Researcher: The target is a DUF6881 domain-containing protein from Oscillospiraceae: MMDYVLTEWDHDLDDEPYLVYSELDESRMEIRKVEFFRNGICFSYGAERGNEGALSSVPFPEDLRKITGEAGECRAKAVSRQLFQEIWNQAQERPDGFMGMFF

The starting nanobody, numbered sequentially along its chain, is: DVQLVESGGGLVQPGGSLRLSCAASGRTDSVYLMGWFRQAPGKEREFIGAINLILGSTYYALSEYGRFTISRDNSKNTLYLQMNSLRPEDTAVYYCAAARLPGFLPPEFYDYWGQGTLVTVSS

Here is the predicted structure of the unmutated complex.
Amino acid sequence: MMDYVLTEWDHDLDDEPYLVYSELDESRMEIRKVEFFRNGICFSYGAERGNEGALSSVPFPEDLRKITGEAGECRAKAVSRQLFQEIWNQAQERPDGFMGMFF
Amino acid sequence: DVQLVESGGGLVQPGGSLRLSCAASGRTDSVYLMGWFRQAPGKEREFIGAINLILGSTYYALSEYGRFTISRDNSKNTLYLQMNSLRPEDTAVYYCAAARLPGFLPPEFYDYWGQGTLVTVSS
């Protein structure tokens, strides 16, 4: 059974993601991810979209309350598969042409 | 399927305070981000701030400089905007908006909008 997690990072930076949606496999390894930035930019990773190197290299804890960062700068909650899939689909439709900004 | 109704607008003197309310009804369990916007005559709609309903976090536009506070009443599906130290340039129609997908803050990503409530700040 796949699990789905929303993680928030507490910072004011526009060039770092502040919200991250993660799909986890049965071993709790991240297999898909969508990162959101405060300026409305988002990026998706995994599956047909590639860039698997940006996925977490360690499993997520079963107790999401342990996701806090070094200084307590992040927190996480479970979300539904349906919400994750909607986010995944919207990220693919947005931002068209955005890839040019990273090459 | 989600209706948003703003209230609490009106005439207020410079330096005053006002609290706006946004009552949400309908399929409110389908939205996860609520926000406040405003639009002054002849200007583009401006983001004020939002609350992530999954995480409870609030996000504010930097132009507010700490004068505005967003809060909610979970039991009544009501979002508030507390506005302090009001200035004539805060005169605008204030809108409540909601989104099914938390994460996008620009106005084009909000699915539901209220009709607006007018705030006038003048002597």

Modeller: All structures and binding effects here are computed predictions, not measurements.

Researcher: What do L101Y and F109E do in the binder's CDR3?

Modeller: They are predicted to impair binding. Position 101 becomes aromatic, while 109 trades its ring for a negative charge. Neither this design nor the start has a reliable pose, so contacts cannot explain the loss. The start remains the working design.

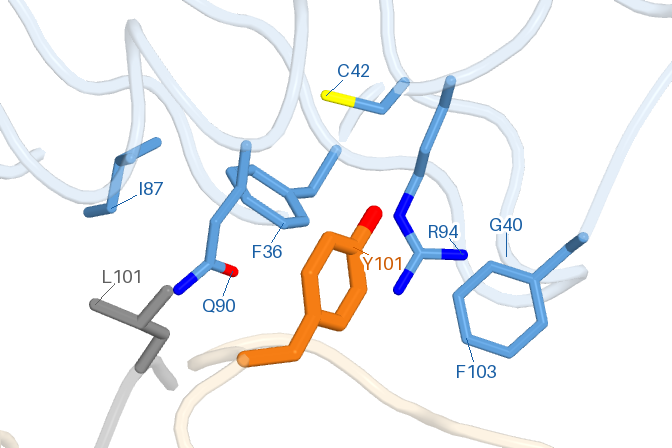
L101Y with target Phe36, Ile87 and Gln90, showing the old side chain in gray, the new in orange and target residues in blue. In every panel, a dashed line is a polar contact in that particular model; a bond that most other predictions lack is treated as absent in the text.

Researcher: What about S57I in CDR2 with F104G in CDR3?

Modeller: Predicted binding is weaker. Isoleucine removes a hydroxyl that could form hydrogen bonds, and glycine replaces a bulky ring with backbone freedom. The placement is too uncertain to say which matters.

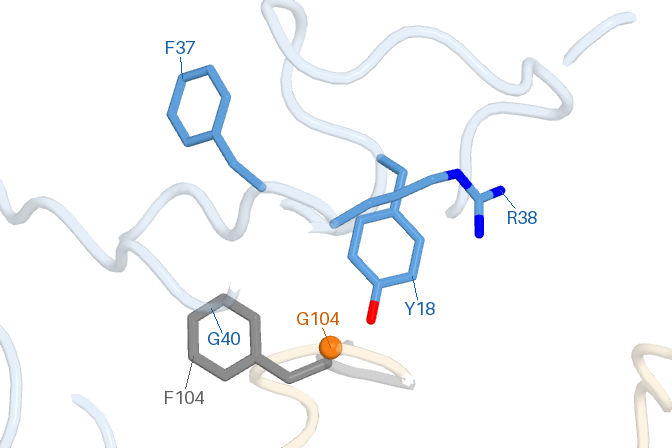
F104G with target Tyr18, Phe37, Arg38 and Gly40.

Researcher: And G103A with F109M, both in CDR3?

Modeller: Predicted affinity falls. Alanine restricts how the loop can bend, and methionine replaces a rigid ring with a flexible chain, but there are no dependable contacts to compare.

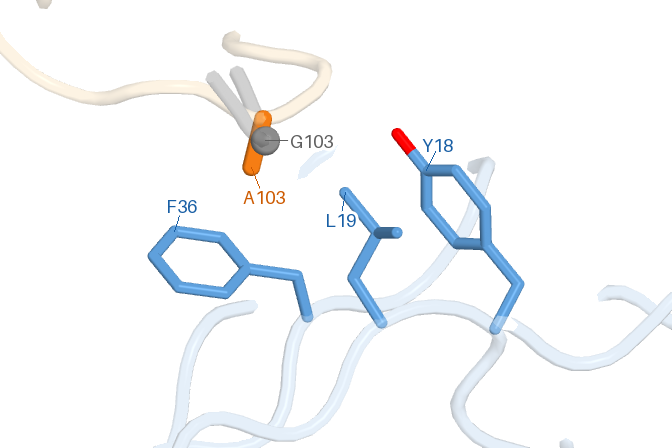
G103A with target Tyr18, Leu19 and Phe36.

Researcher: Suppose G103A comes with S57A instead?

Modeller: That is also a predicted loss, with the pose unresolved. The shared swap casts suspicion on Ala103, although removing the binder's Ser57 hydroxyl could carry its own cost.

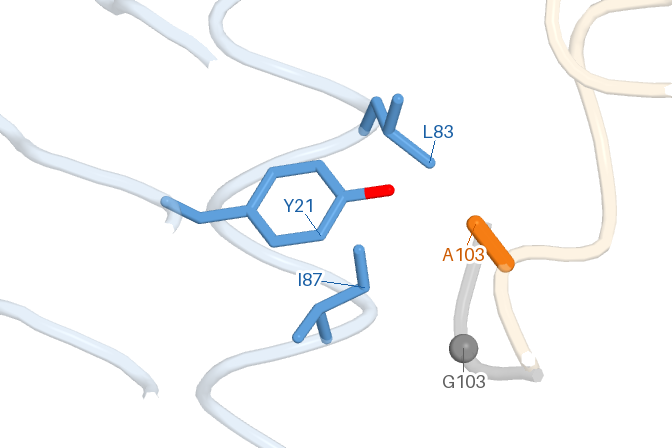
G103A with target Tyr21, Leu83 and Ile87.

Researcher: How does S57I fare alongside F104N?

Modeller: The predicted effect is negative. CDR2 gains a branched hydrophobic group, and CDR3 exchanges a ring for a polar amide. Without a trustworthy pose, the cause stays open.

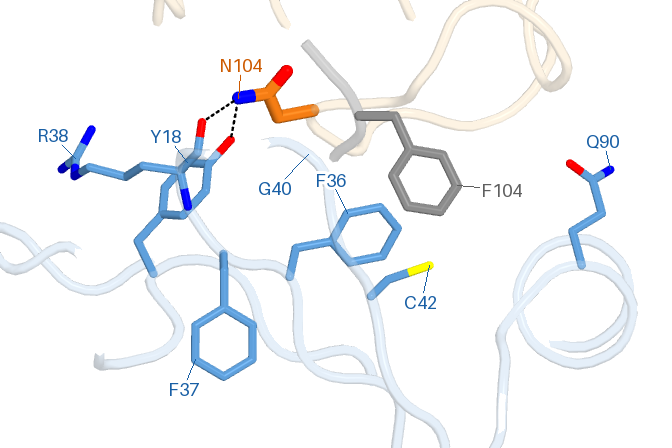
F104N with target Tyr18, Phe36, Arg38 and Gly40.

Researcher: What happens with L55E in CDR2 and G103K?

Modeller: The pair is predicted to impair binding. Both swaps introduce charges, which are costly to bury without a partner, but the structure is too uncertain to show whether they are buried.

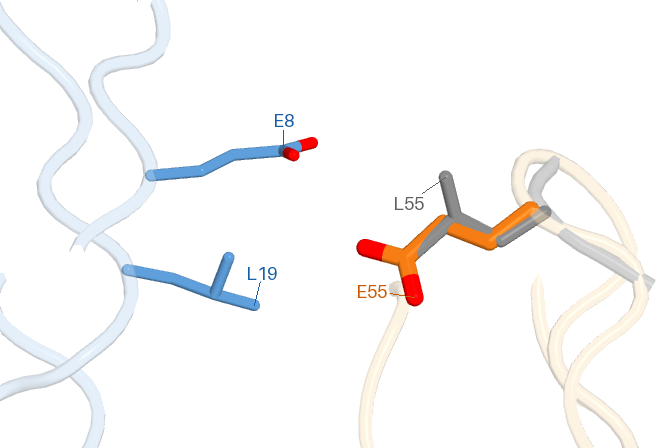
L55E with target Glu8 and Leu19.

Researcher: And S57A with F104T?

Modeller: Predicted binding weakens, so the start is still the working design. Position 57 loses its hydroxyl and 104 becomes smaller and branched, again with no reliable contacts to interpret.

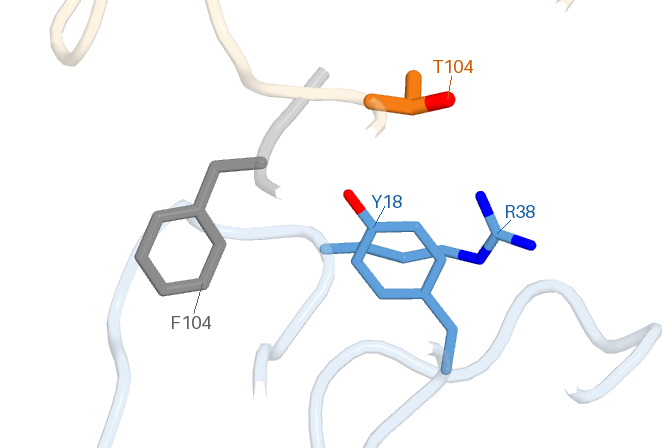
F104T with target Tyr18 and Arg38.

Researcher: What do L101I and P106S do in CDR3?

Modeller: They bring a predicted gain, and this becomes the working design. The previously uncertain binder now has a credible pose, with its Ile101 against Glu86 and Ile87 on a target helix. Isoleucine branches closer to the backbone than leucine and may fit that surface better. Binder Ser106 makes no consistent contact, but losing proline could alter the loop, so neither swap gets sole credit.

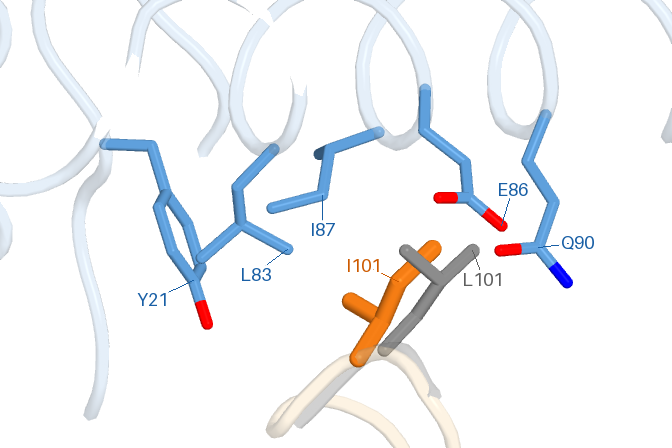
L101I with target Leu83, Glu86 and Ile87.

Researcher: From there, what about I101G and L105R, also in CDR3?

Modeller: Predicted affinity falls sharply, and neither swap is kept. In the working design, Ile101 rests on target Glu86 and Ile87, while Leu105 just grazes target Tyr18. The variant has no dependable pose. Stripping away the side chain that meets the helix is a plausible cause, though the new charge at 105 may contribute.

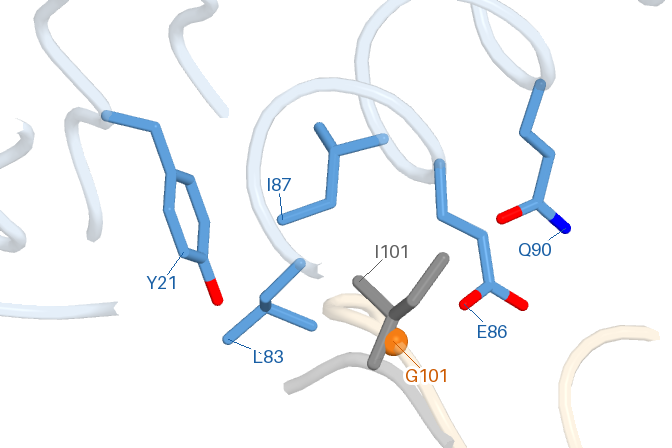
I101G with target Leu83, Glu86 and Ile87.

Researcher: What if F104S is paired with S106P, restoring the proline?

Modeller: Predicted binding is much stronger, and both swaps enter the working design. Before the change, binder Phe104 lies against target Phe36, Gly40, Ile41 and Cys42. The smaller Ser104 stays against Gly40 and hydrogen-bonds to the target backbone at Phe37 and Gly40. Binder Pro106 meets target Asn39, where serine has no steady partner.

Nearby, binder Leu105 gains packing and a backbone-to-backbone hydrogen bond with target Arg38, and binder Phe109 settles against target Gly40. Removing the ring may let CDR3 sit closer to this target loop, with proline perhaps steadying it.

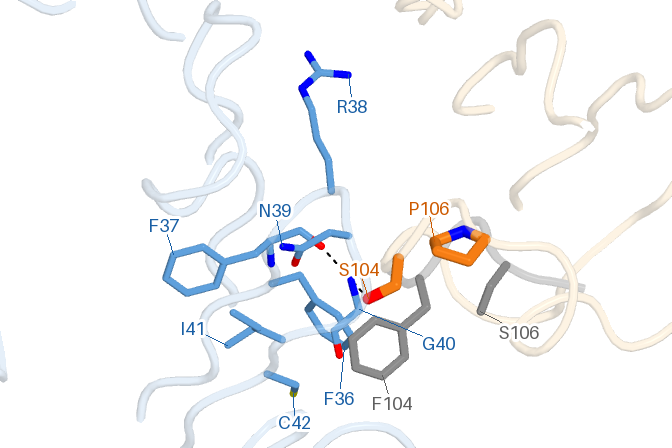
F104S and S106P with target Phe36, Phe37, Arg38, Asn39 and Gly40.

Researcher: How about I54E in CDR2 with R100K in CDR3?

Modeller: That gives a large predicted loss, so the working design stands. Its Ile54 packs against target Leu6 and Val79 and makes a backbone hydrogen bond to Lys77, while its Arg100 forms a salt bridge with target Glu86. After the swaps, the pose is uncertain. Glutamate probably suits that hydrophobic patch poorly, and lysine keeps the charge but may miss arginine's geometry.

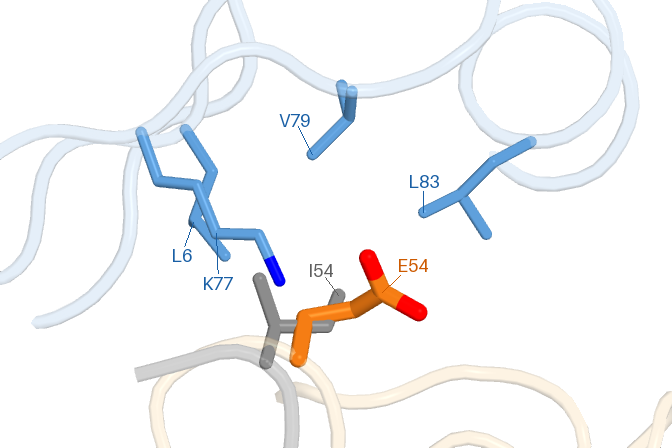
I54E with target Leu6, Lys77 and Val79.

Researcher: And Y32F in CDR1 with Y59F in CDR2?

Modeller: The predicted effect is strongly negative, and both tyrosines stay. Binder Tyr32 leans on target Leu83, while binder Tyr59 lies against target Glu8 and Tyr18 and hydrogen-bonds to Glu8. Each swap removes only a hydroxyl, yet the binder can no longer be placed reliably. Losing the bond to Glu8 is a likely reason, though it is not isolated.

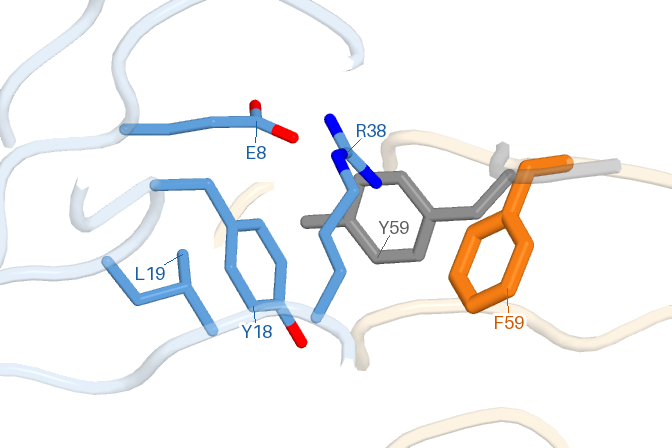
Y59F with target Glu8, Tyr18, Leu19 and Arg38.

Researcher: What comes of G103M with L105E?

Modeller: They are predicted to impair binding severely and are dropped. Binder Gly103 makes a backbone hydrogen bond to target Tyr18, and binder Leu105 nestles against target Tyr18 and Arg38. No clear pose survives the swaps. Methionine may crowd the turn, and glutamate may replace leucine's packing poorly despite the nearby positive charge.

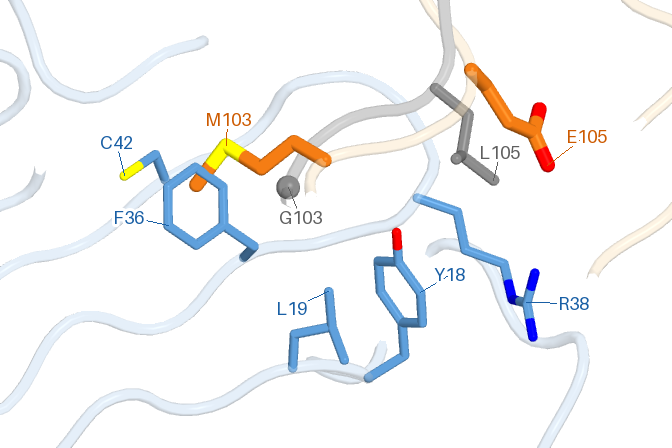
G103M and L105E with target Tyr18, Phe36 and Arg38.

Researcher: What about G56D in CDR2 with S104G?

Modeller: Predicted affinity rises greatly, making this the working design. The contacts do not explain it. Binder Asp56, like the glycine it replaces, only brushes target Arg75. Gly104 gives up serine's hydrogen bonds and lightly touches the target from Phe36 to Gly40, and binder Ile54 loses its backbone bond to target Lys77. Attraction between Asp56 and Arg75, or an easier turn at Gly104, might help. Glycine at 104 also appears in the earlier predicted loss with S57I, so it is no guarantee.

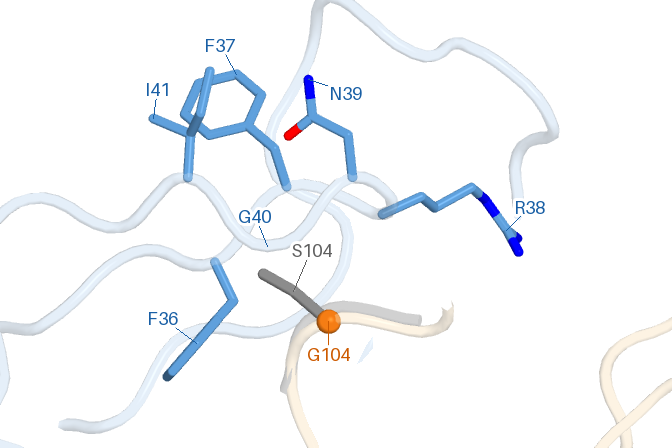
S104G with target Phe36, Phe37, Arg38, Asn39 and Gly40.

Researcher: How do R100Y and G103F compare with that?

Modeller: Predicted binding is far weaker, so neither carries forward. Tyrosine cannot reproduce the salt bridge from binder Arg100 to target Glu86, and a ring at 103 may disturb the backbone bond to target Tyr18. Both are inferences, since the new pose is unreliable.

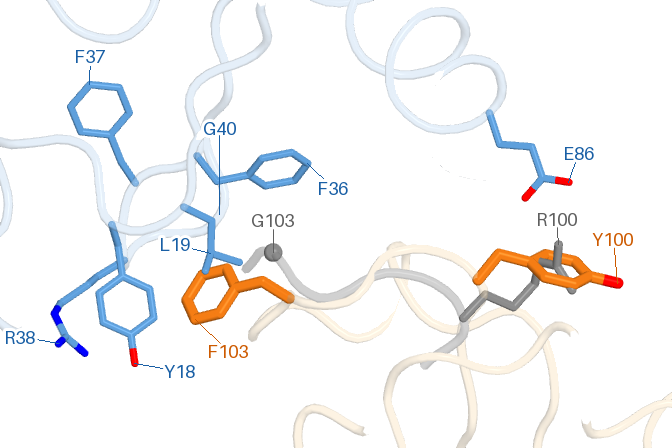
G103F and R100Y with target Tyr18, Phe36 and Glu86.

Researcher: And Y32W with G103D?

Modeller: The predicted loss is large, leaving the working design unchanged. Its Tyr32 only skims target Leu83, and its Gly103 still bonds to target Tyr18, whereas the variant has no settled placement. Tryptophan may be too bulky, or aspartate may intrude where only glycine fits.

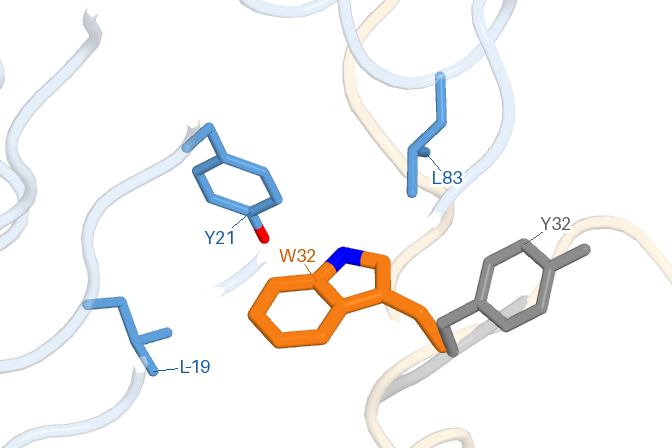
Y32W with target Leu19, Tyr21 and Leu83.

Researcher: Which design ranks highest overall?

Modeller: The one that differs from the start by G56D, L101I and F104G. It has a confidently modelled interface and far stronger predicted binding than the start: DVQLVESGGGLVQPGGSLRLSCAASGRTDSVYLMGWFRQAPGKEREFIGAINLILDSTYYALSEYGRFTISRDNSKNTLYLQMNSLRPEDTAVYYCAAARIPGGLPPEFYDYWGQGTLVTVSS

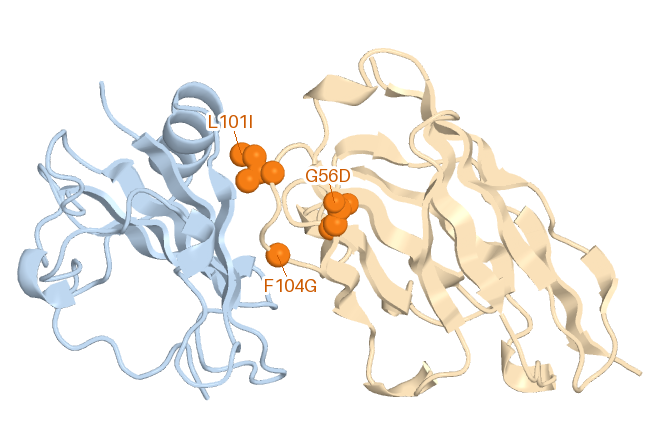
The whole final complex, with the target pale blue, the binder pale orange and side chains that differ from the start as orange spheres.

Researcher: What does this target want from a binder?

Modeller: In CDR2, the predictions favor hydrophobic side chains beside hydroxyl groups. Ile54 covers target Leu6 and Val79, and Leu55 lies across target Leu6, Glu8, Ala76 and Lys77. Ser57 and Tyr59 hydrogen-bond to target Glu8, with Ser57 also reaching target Arg75.

In CDR3, they favor Arg100 opposite target Glu86 and a branched Ile101 against the same helix. Binder Pro102, Gly103 and Leu105 make backbone hydrogen bonds to target Tyr21, Tyr18 and Arg38, respectively. A small residue at 104 accompanies the best designs, with Leu105, Pro106 and Phe109 packing along the target loop from Arg38 to Gly40.

The predictions argue against any side chain at 103, charges at 54, 55, 105 or 109, and replacing Tyr32, Ser57, Tyr59 or Arg100. Because the swaps come in pairs, each individual preference remains an inference, with glycine at 103 the most repeatedly supported.